Side-chain swaps in a nanobody against a Pedobacter DinB family protein

The target, a DinB family protein from Pedobacter: MNNQATDKIIEDTRIIRERFVELVDGLTIEQLNRIPAGFANNIAWNFGHIVISQQTLCYDRGGFKGVIDPAFIPKYARGSKPEGFISAVEIGELKQLAFSLTDRLATDLENGYFQGFQPFVTLFGMQVRNAAEAAAYSISHDHLHLGYAMAQRKIVR

The starting nanobody, numbered sequentially along its chain: EVQLQASGGGLVQAGGSLRLSCAASGSDFSDYSYAWYRQSPGKERELVAKSFGRYTDYADSVKGRFTISNDAAKNTVDLQMNSLKPEDTAVYYCNAERSPLLRPRGGKYNVWGQGTQVTVSS

Every structure and outcome here is a computed view of the interface, and none is a laboratory measurement.

Step 1. Problem: In the binder's CDR3, E97 sits near the like-charged target E93, and R105 has no stable contact. Do E97N and R105S reduce predicted affinity? Solution: No, predicted affinity rises, and this becomes the working design. N97 only grazes target E93, while binder Y55 gains a hydrogen bond to target D25 and binder P104 leaves target D69. Relief of charge repulsion is a likely reason, though neither swap is tested alone.

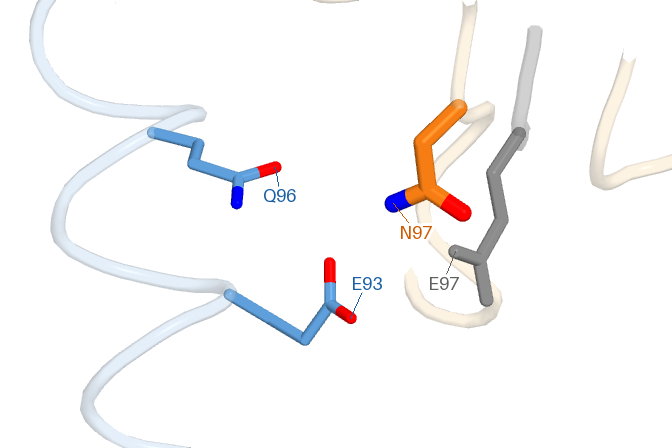
E97N beside target E93 and Q96, with the old side chain gray, the new one orange and target residues blue. Each close-up shows one of several predicted models, with close polar atoms joined by dashes; the text follows the consensus of the predictions, so the two can differ.

Step 2. Problem: In CDR2, G53 brushes target F99 and D103, while R54 forms a salt bridge with target E11 and rests against target R14. Classify the predicted effect of G53V with R54G on binding as increased, decreased or unchanged. Solution: Decreased, so neither is kept. V53 meets target F99 and hydrogen-bonds through its backbone to target Q96, but the salt bridge disappears and binder Y55 loses target D25 and F99. These losses probably outweigh the gains.

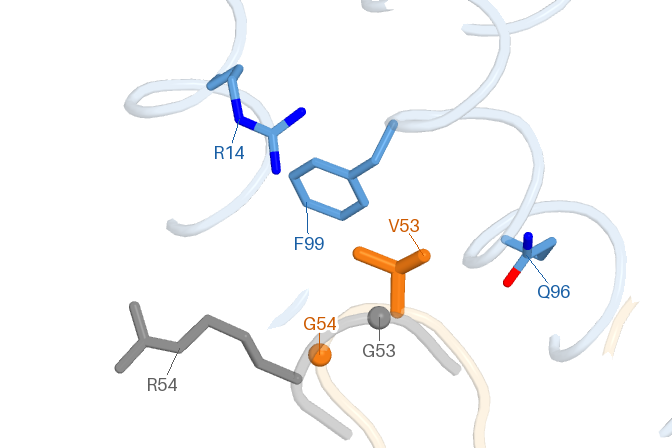
G53V and R54G near target R14, Q96 and F99, with the old binder laid onto the new pose.

Step 3. Problem: F52 in CDR2 lies against target Q96 and F99, and S99 in CDR3 hydrogen-bonds to target E93 and touches target L97. Does the F52P, S99E variant gain or lose predicted affinity? Solution: It loses a great deal and is dropped. No reliable binding pose emerges. Proline removes an aromatic surface and may distort the loop, while glutamate would bring a negative charge close to target E93.

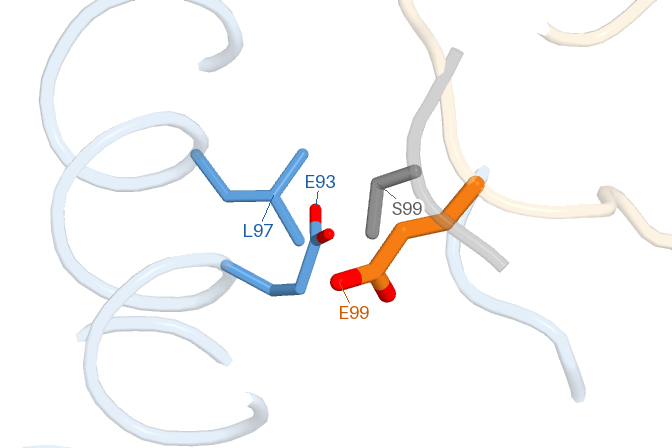
S99E near target E93 and L97, with the variant laid onto the earlier design's pose.

Step 4. Problem: Binder Y55 touches target V21 and F99 and hydrogen-bonds to target D25, while binder L102 nestles against target V67, I68 and L97. Would Y55A with L102Q help or hurt the modelled interaction? Solution: Hurt, badly, and the working design stands. The variant cannot be placed with confidence. Alanine lacks the ring and hydroxyl, and glutamine puts a polar amide on a hydrophobic patch, so either could be responsible.

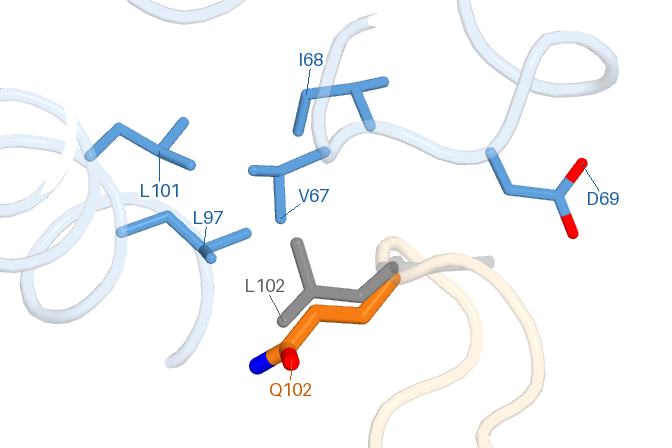
L102Q among target V67, I68, D69 and L97.

Step 5. Problem: S30 in CDR1 just reaches target R104, and binder L102 still covers target V67, I68 and L97. Suppose S30Q and L102I are introduced: what happens to predicted binding? Solution: It stays about the same, and the swaps are not carried forward. Q30 leans on target R104 and hydrogen-bonds to target T107. I102 keeps target V67 and L97 but loses I68, and binder Y55 loses its hydrogen bond. Gains and losses may cancel, with isoleucine preserving the hydrophobic character of the site.

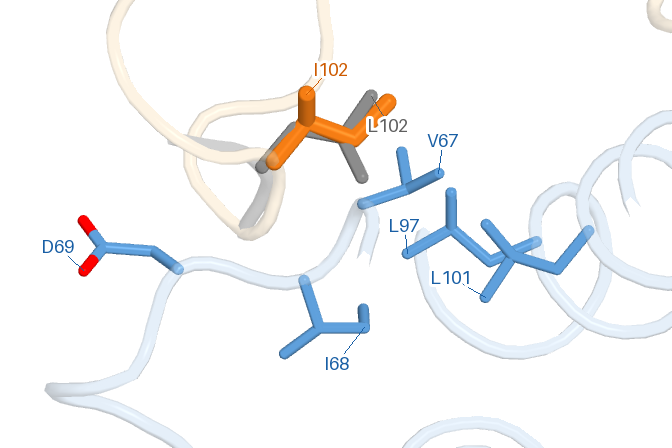
L102I among target V67, I68, D69 and L97.

Step 6. Problem: Binder G53 skims target F99 and D103, and binder S99 hydrogen-bonds to target E93 beside target L97. Do G53Y and S99K reduce predicted affinity? Solution: Yes, sharply, and both are discarded. There is no trustworthy pose to inspect. Although lysine could in principle pair with target E93, both swaps replace small residues with large ones, so crowding is a plausible cause.

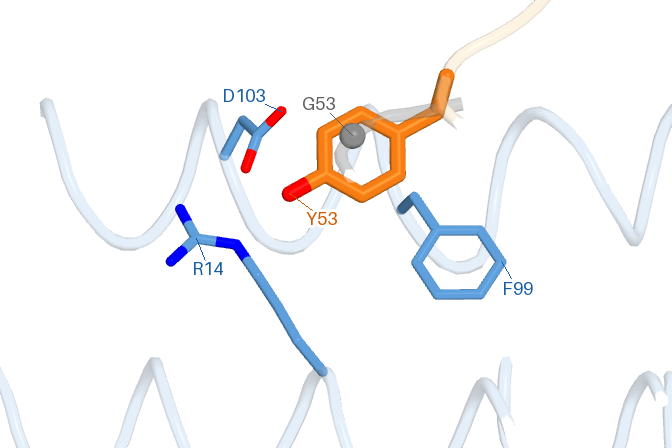
G53Y near target R14, F99 and D103.

Step 7. Problem: Binder R54 pairs with target E11 and touches target R14. Binder L101 sits among target F72, E93, L94 and L97, with a main-chain hydrogen bond to target D69. Classify predicted binding after R54H and L101V as increased, decreased or unchanged. Solution: Greatly decreased, so the working design stays. The pose becomes uncertain. Histidine is a poor substitute in a salt bridge, and the shorter valine may fill the hydrophobic site less well.

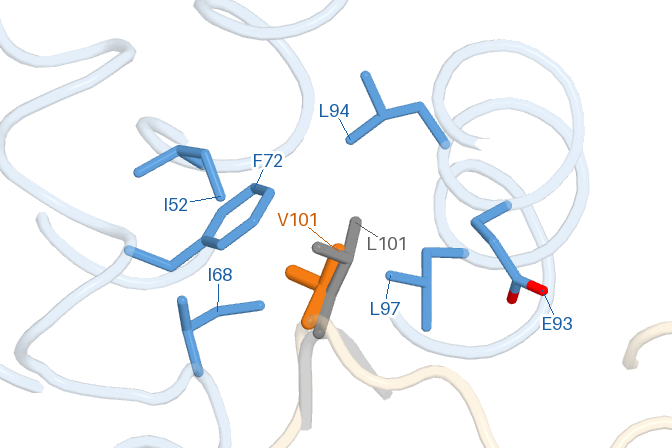
L101V among target I68, F72, E93, L94 and L97.

Step 8. Problem: Binder Y55 hydrogen-bonds to target D25 and contacts target V21 and F99, while binder S99 engages target E93 and L97. Does the Y55W, S99W variant gain or lose predicted affinity? Solution: It loses heavily and is set aside. No convincing complex is found. Both swaps remove a hydroxyl, and tryptophan is probably too bulky for the space that serine occupies.

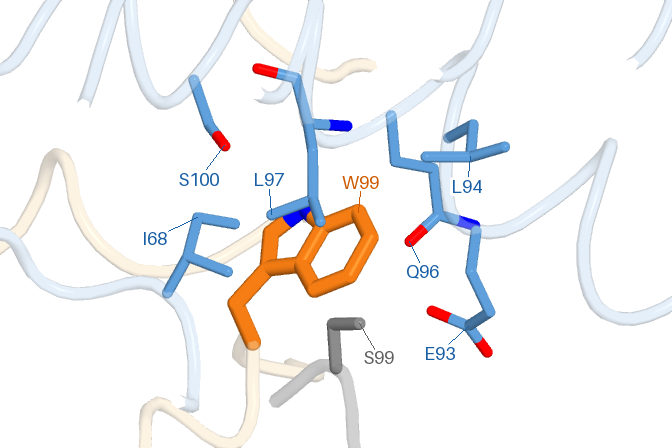
S99W near target E93, L94, Q96 and L97, with the variant laid onto the earlier design's pose.

Step 9. Problem: In CDR2, R54 bridges to target E11 and lies against target R14, whereas D57 has no lasting contact. Would R54G with D57Y help or hurt the modelled interaction? Solution: Help, and both join the working design. The binder shifts, leaving G54 without a partner and setting Y57 against target A71. Binder K50 also reaches target A71 and forms a salt bridge with target D69. Binder D31 gives up its salt bridge with target R104, and binder S33 and F52 leave target Q96. The new ring, the lost acid and release from target E11 may together favor this pose. R54G also appears in step 2, so its effect may depend on the accompanying swap.

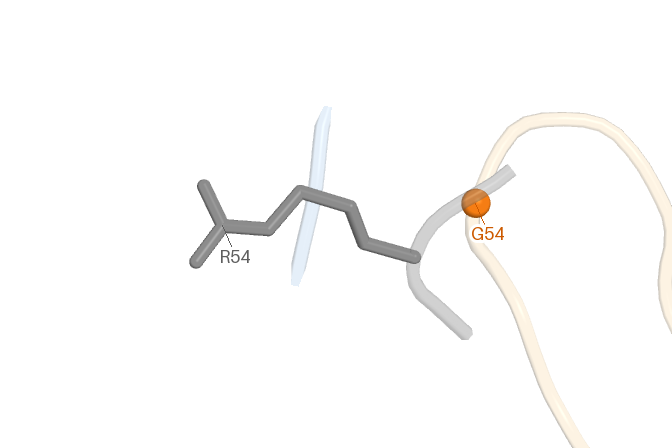
R54G, with the old binder laid onto the new pose and no target residue close enough to draw.

Step 10. Problem: Y34 in CDR1 makes no consistent contact, while K50 in CDR2 pairs with target D69 and touches target A71 and F72. If Y34R and K50R are introduced, what happens to predicted binding? Solution: It increases, and both are carried forward. R34 has no regular partner either, R50 keeps the lysine's contacts, and binder Y57 now also reaches target P74. Arginine's broad guanidinium group may suit target D69 better, but the contacts change too little to settle which swap matters.

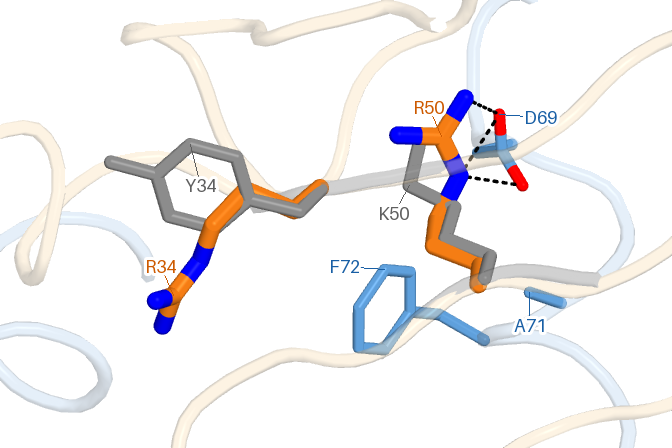
K50R and Y34R, with target D69, A71 and F72.

Step 11. Problem: S33 in CDR1 grazes target F72. Binder L101 now lies among target F72, E90, L94 and L97, still bonded to the backbone of target D69. Do S33D and L101A reduce predicted affinity? Solution: Yes, by a wide margin, so neither is kept. The binder finds no dependable position. Alanine probably leaves the hydrophobic site underfilled, and aspartate adds negative charge facing an already acidic surface.

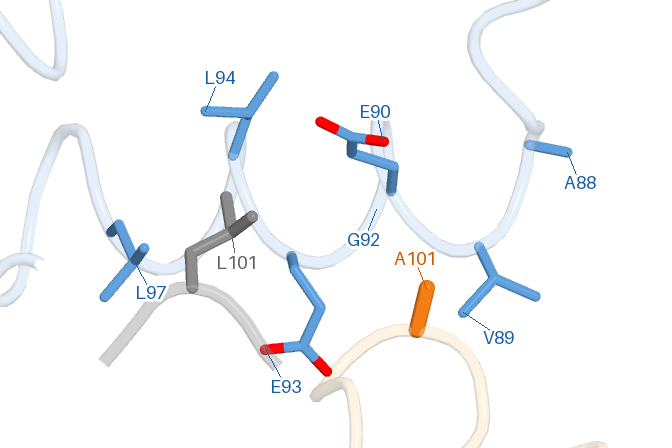
L101A near target E90, E93, L94 and L97, with the variant laid onto the earlier design's pose.

Step 12. Problem: Binder Y55 now rests on target F72 and K75 and hydrogen-bonds to the backbone of target A71. Binder R103 lies along target V67, P70 and the like-charged K65, hydrogen-bonding to the target backbone at G66 and V67. Classify the predicted effect of Y55T with R103Q on binding as increased, decreased or unchanged. Solution: Strongly decreased, and the pair is dropped. The pose is unresolved. Both replacements are shorter, and the loss of reach and packing presumably outweighs any relief of repulsion from target K65.

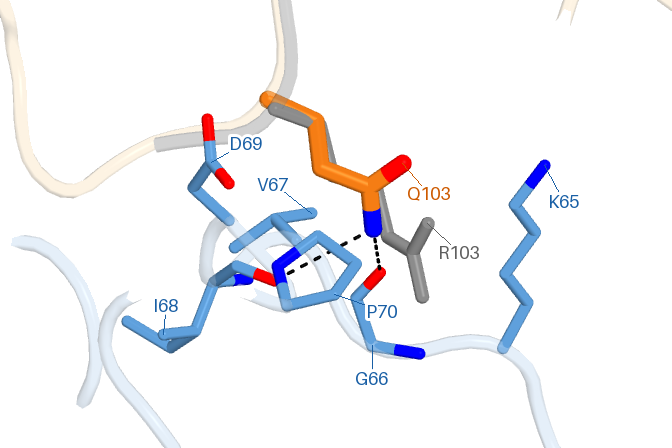
R103Q beside the target stretch from K65 to P70.

Step 13. Problem: Binder R50 forms a salt bridge with target D69 and contacts target A71 and F72, while R98 in CDR3 only brushes target E93. Does the R50L, R98F variant gain or lose predicted affinity? Solution: It loses a lot, and the working design is unchanged. L50 retains target A71 and F72 but not D69, F98 finds no stable partner, and binder Y57 slips off target P74. The missing salt bridge is the likeliest cause, though removing the charge at binder position 98 may contribute.

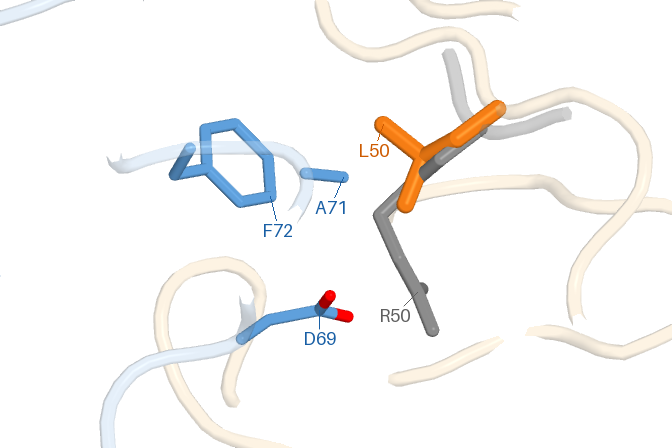
R50L beside target D69, A71 and F72.

Step 14. Problem: Binder G53 now lightly touches target F85, and P100 in CDR3 presses against target E93. Would G53P with P100L help or hurt the modelled interaction? Solution: Hurt, severely, so both are discarded. No credible pose remains to explain why. One swap restricts a flexible backbone and the other frees a constrained one, so either loop may lose its shape.

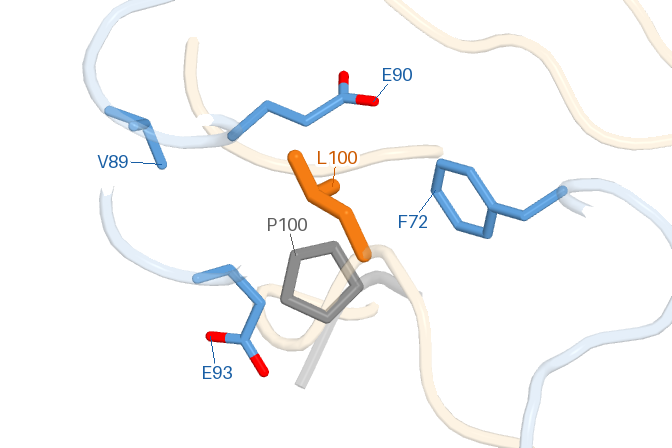
P100L near target F72, V89, E90 and E93.

Step 15. Problem: Binder F52 lies against target F72 and E90, and binder R98 makes glancing contact with target E93. What happens to predicted binding with F52I and R98K? Solution: It falls steeply, and neither swap is adopted. The binder's placement is unreliable. Lysine preserves the charge, which casts more suspicion on replacing a flat ring with branched isoleucine beside target F72, but the two effects are not separated.

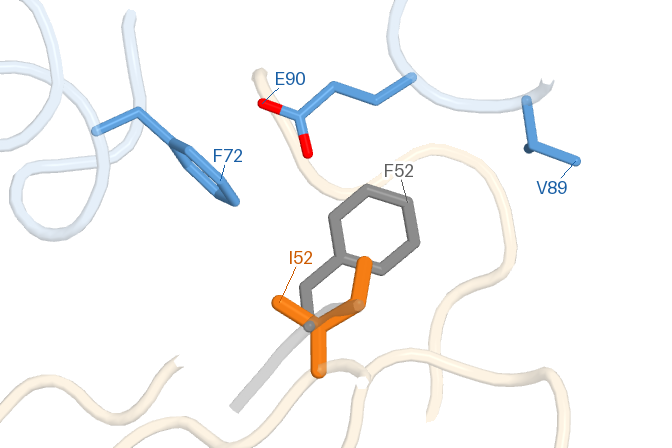
F52I near target F72, V89 and E90.

Step 16. Problem: Binder Y55 engages target A71, F72 and K75, and binder Y57 covers target A71 and P74. Do Y55T and Y57M reduce predicted affinity? Solution: Yes, greatly, and the working design stands. The pose shifts, with T55 only skimming target R14 and F99 and M57 holding no contact. Binder R50 loses target D69 and A71, while binder D31 and F52 return to target R104 and Q96, respectively. This suggests that one or both tyrosines help hold the pose reached in step 9.

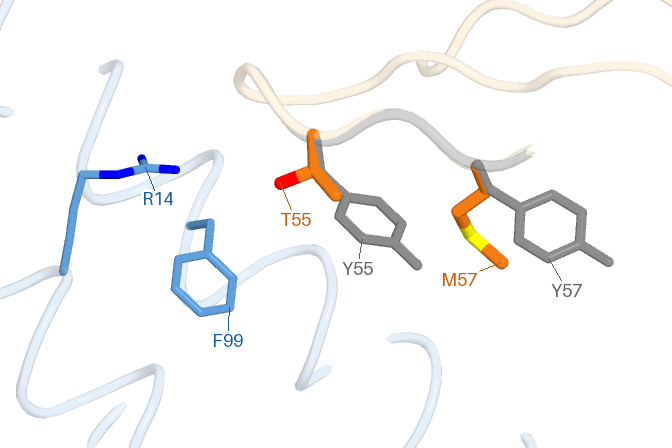
Y55T and Y57M, with target R14 and F99 and the old binder laid onto the new pose.

Step 17. Problem: Binder Y57 rests on target A71 and P74, and binder L101 contacts target F72, E90, L94 and L97 while bonding to the backbone of target D69. Classify predicted binding after Y57I and L101V as increased, decreased or unchanged. Solution: Much decreased, so neither is kept. V101 retains the backbone bond and target F72 and L97, and adds target I68, but loses target E90 and L94. I57 has no steady partner, binder R50 loses its salt bridge, and the binder slides back toward its earlier contacts. The missing ring, the shorter hydrophobic side chain or both may be responsible.

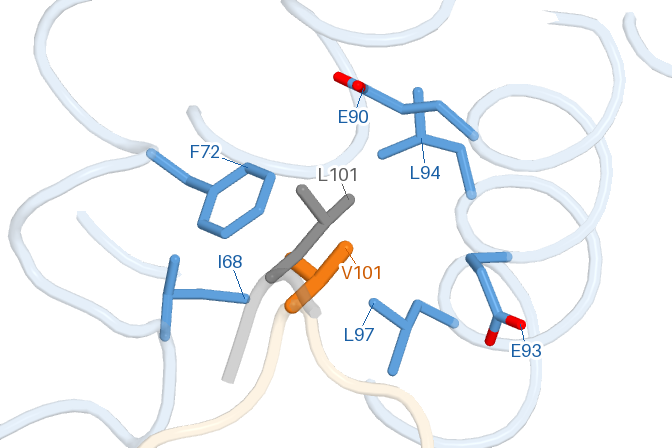
L101V among target I68, F72, E90, E93, L94 and L97.

The best design overall comes from step 10 and carries Y34R, K50R, R54G, D57Y, E97N and R105S. It is predicted to bind far better than the starting nanobody, and its interface is modelled with confidence.

Final sequence: EVQLQASGGGLVQAGGSLRLSCAASGSDFSDYSRAWYRQSPGKERELVARSFGGYTYYADSVKGRFTISNDAAKNTVDLQMNSLKPEDTAVYYCNANRSPLLRPSGGKYNVWGQGTQVTVSS

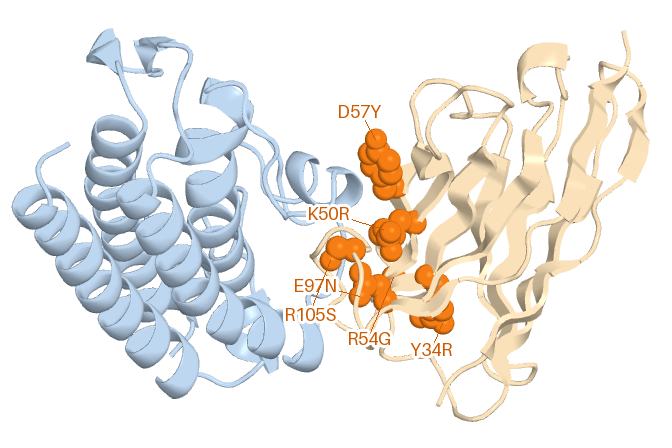
The whole final complex, with the target pale blue, the binder pale orange and side chains that differ from the start as orange spheres.

The predictions favor a binder whose CDR3 fits between the target's K65 to D69 loop and the helix bearing E90, E93, L94 and L97. Binder position 101 does best as leucine, reaching target F72, L94 and L97 while its backbone bonds to target D69. Position 102 suits leucine or, in the earlier pose at least, isoleucine against target V67 and L97. On either side, binder P100 rests on target E93 and the long binder R103 hydrogen-bonds to the target loop's backbone.

In CDR2, the predictions favor a positive charge at binder position 50 to pair with target D69, and aromatic rings at 52, 55 and 57 around target A71, F72, P74 and K75. They disfavor acidic residues near target E93, large side chains at binder position 99, replacing binder G53, shortening binder L101, making binder L102 polar and removing the CDR2 rings. Because the swaps all come in pairs, each of these single-position preferences remains an inference.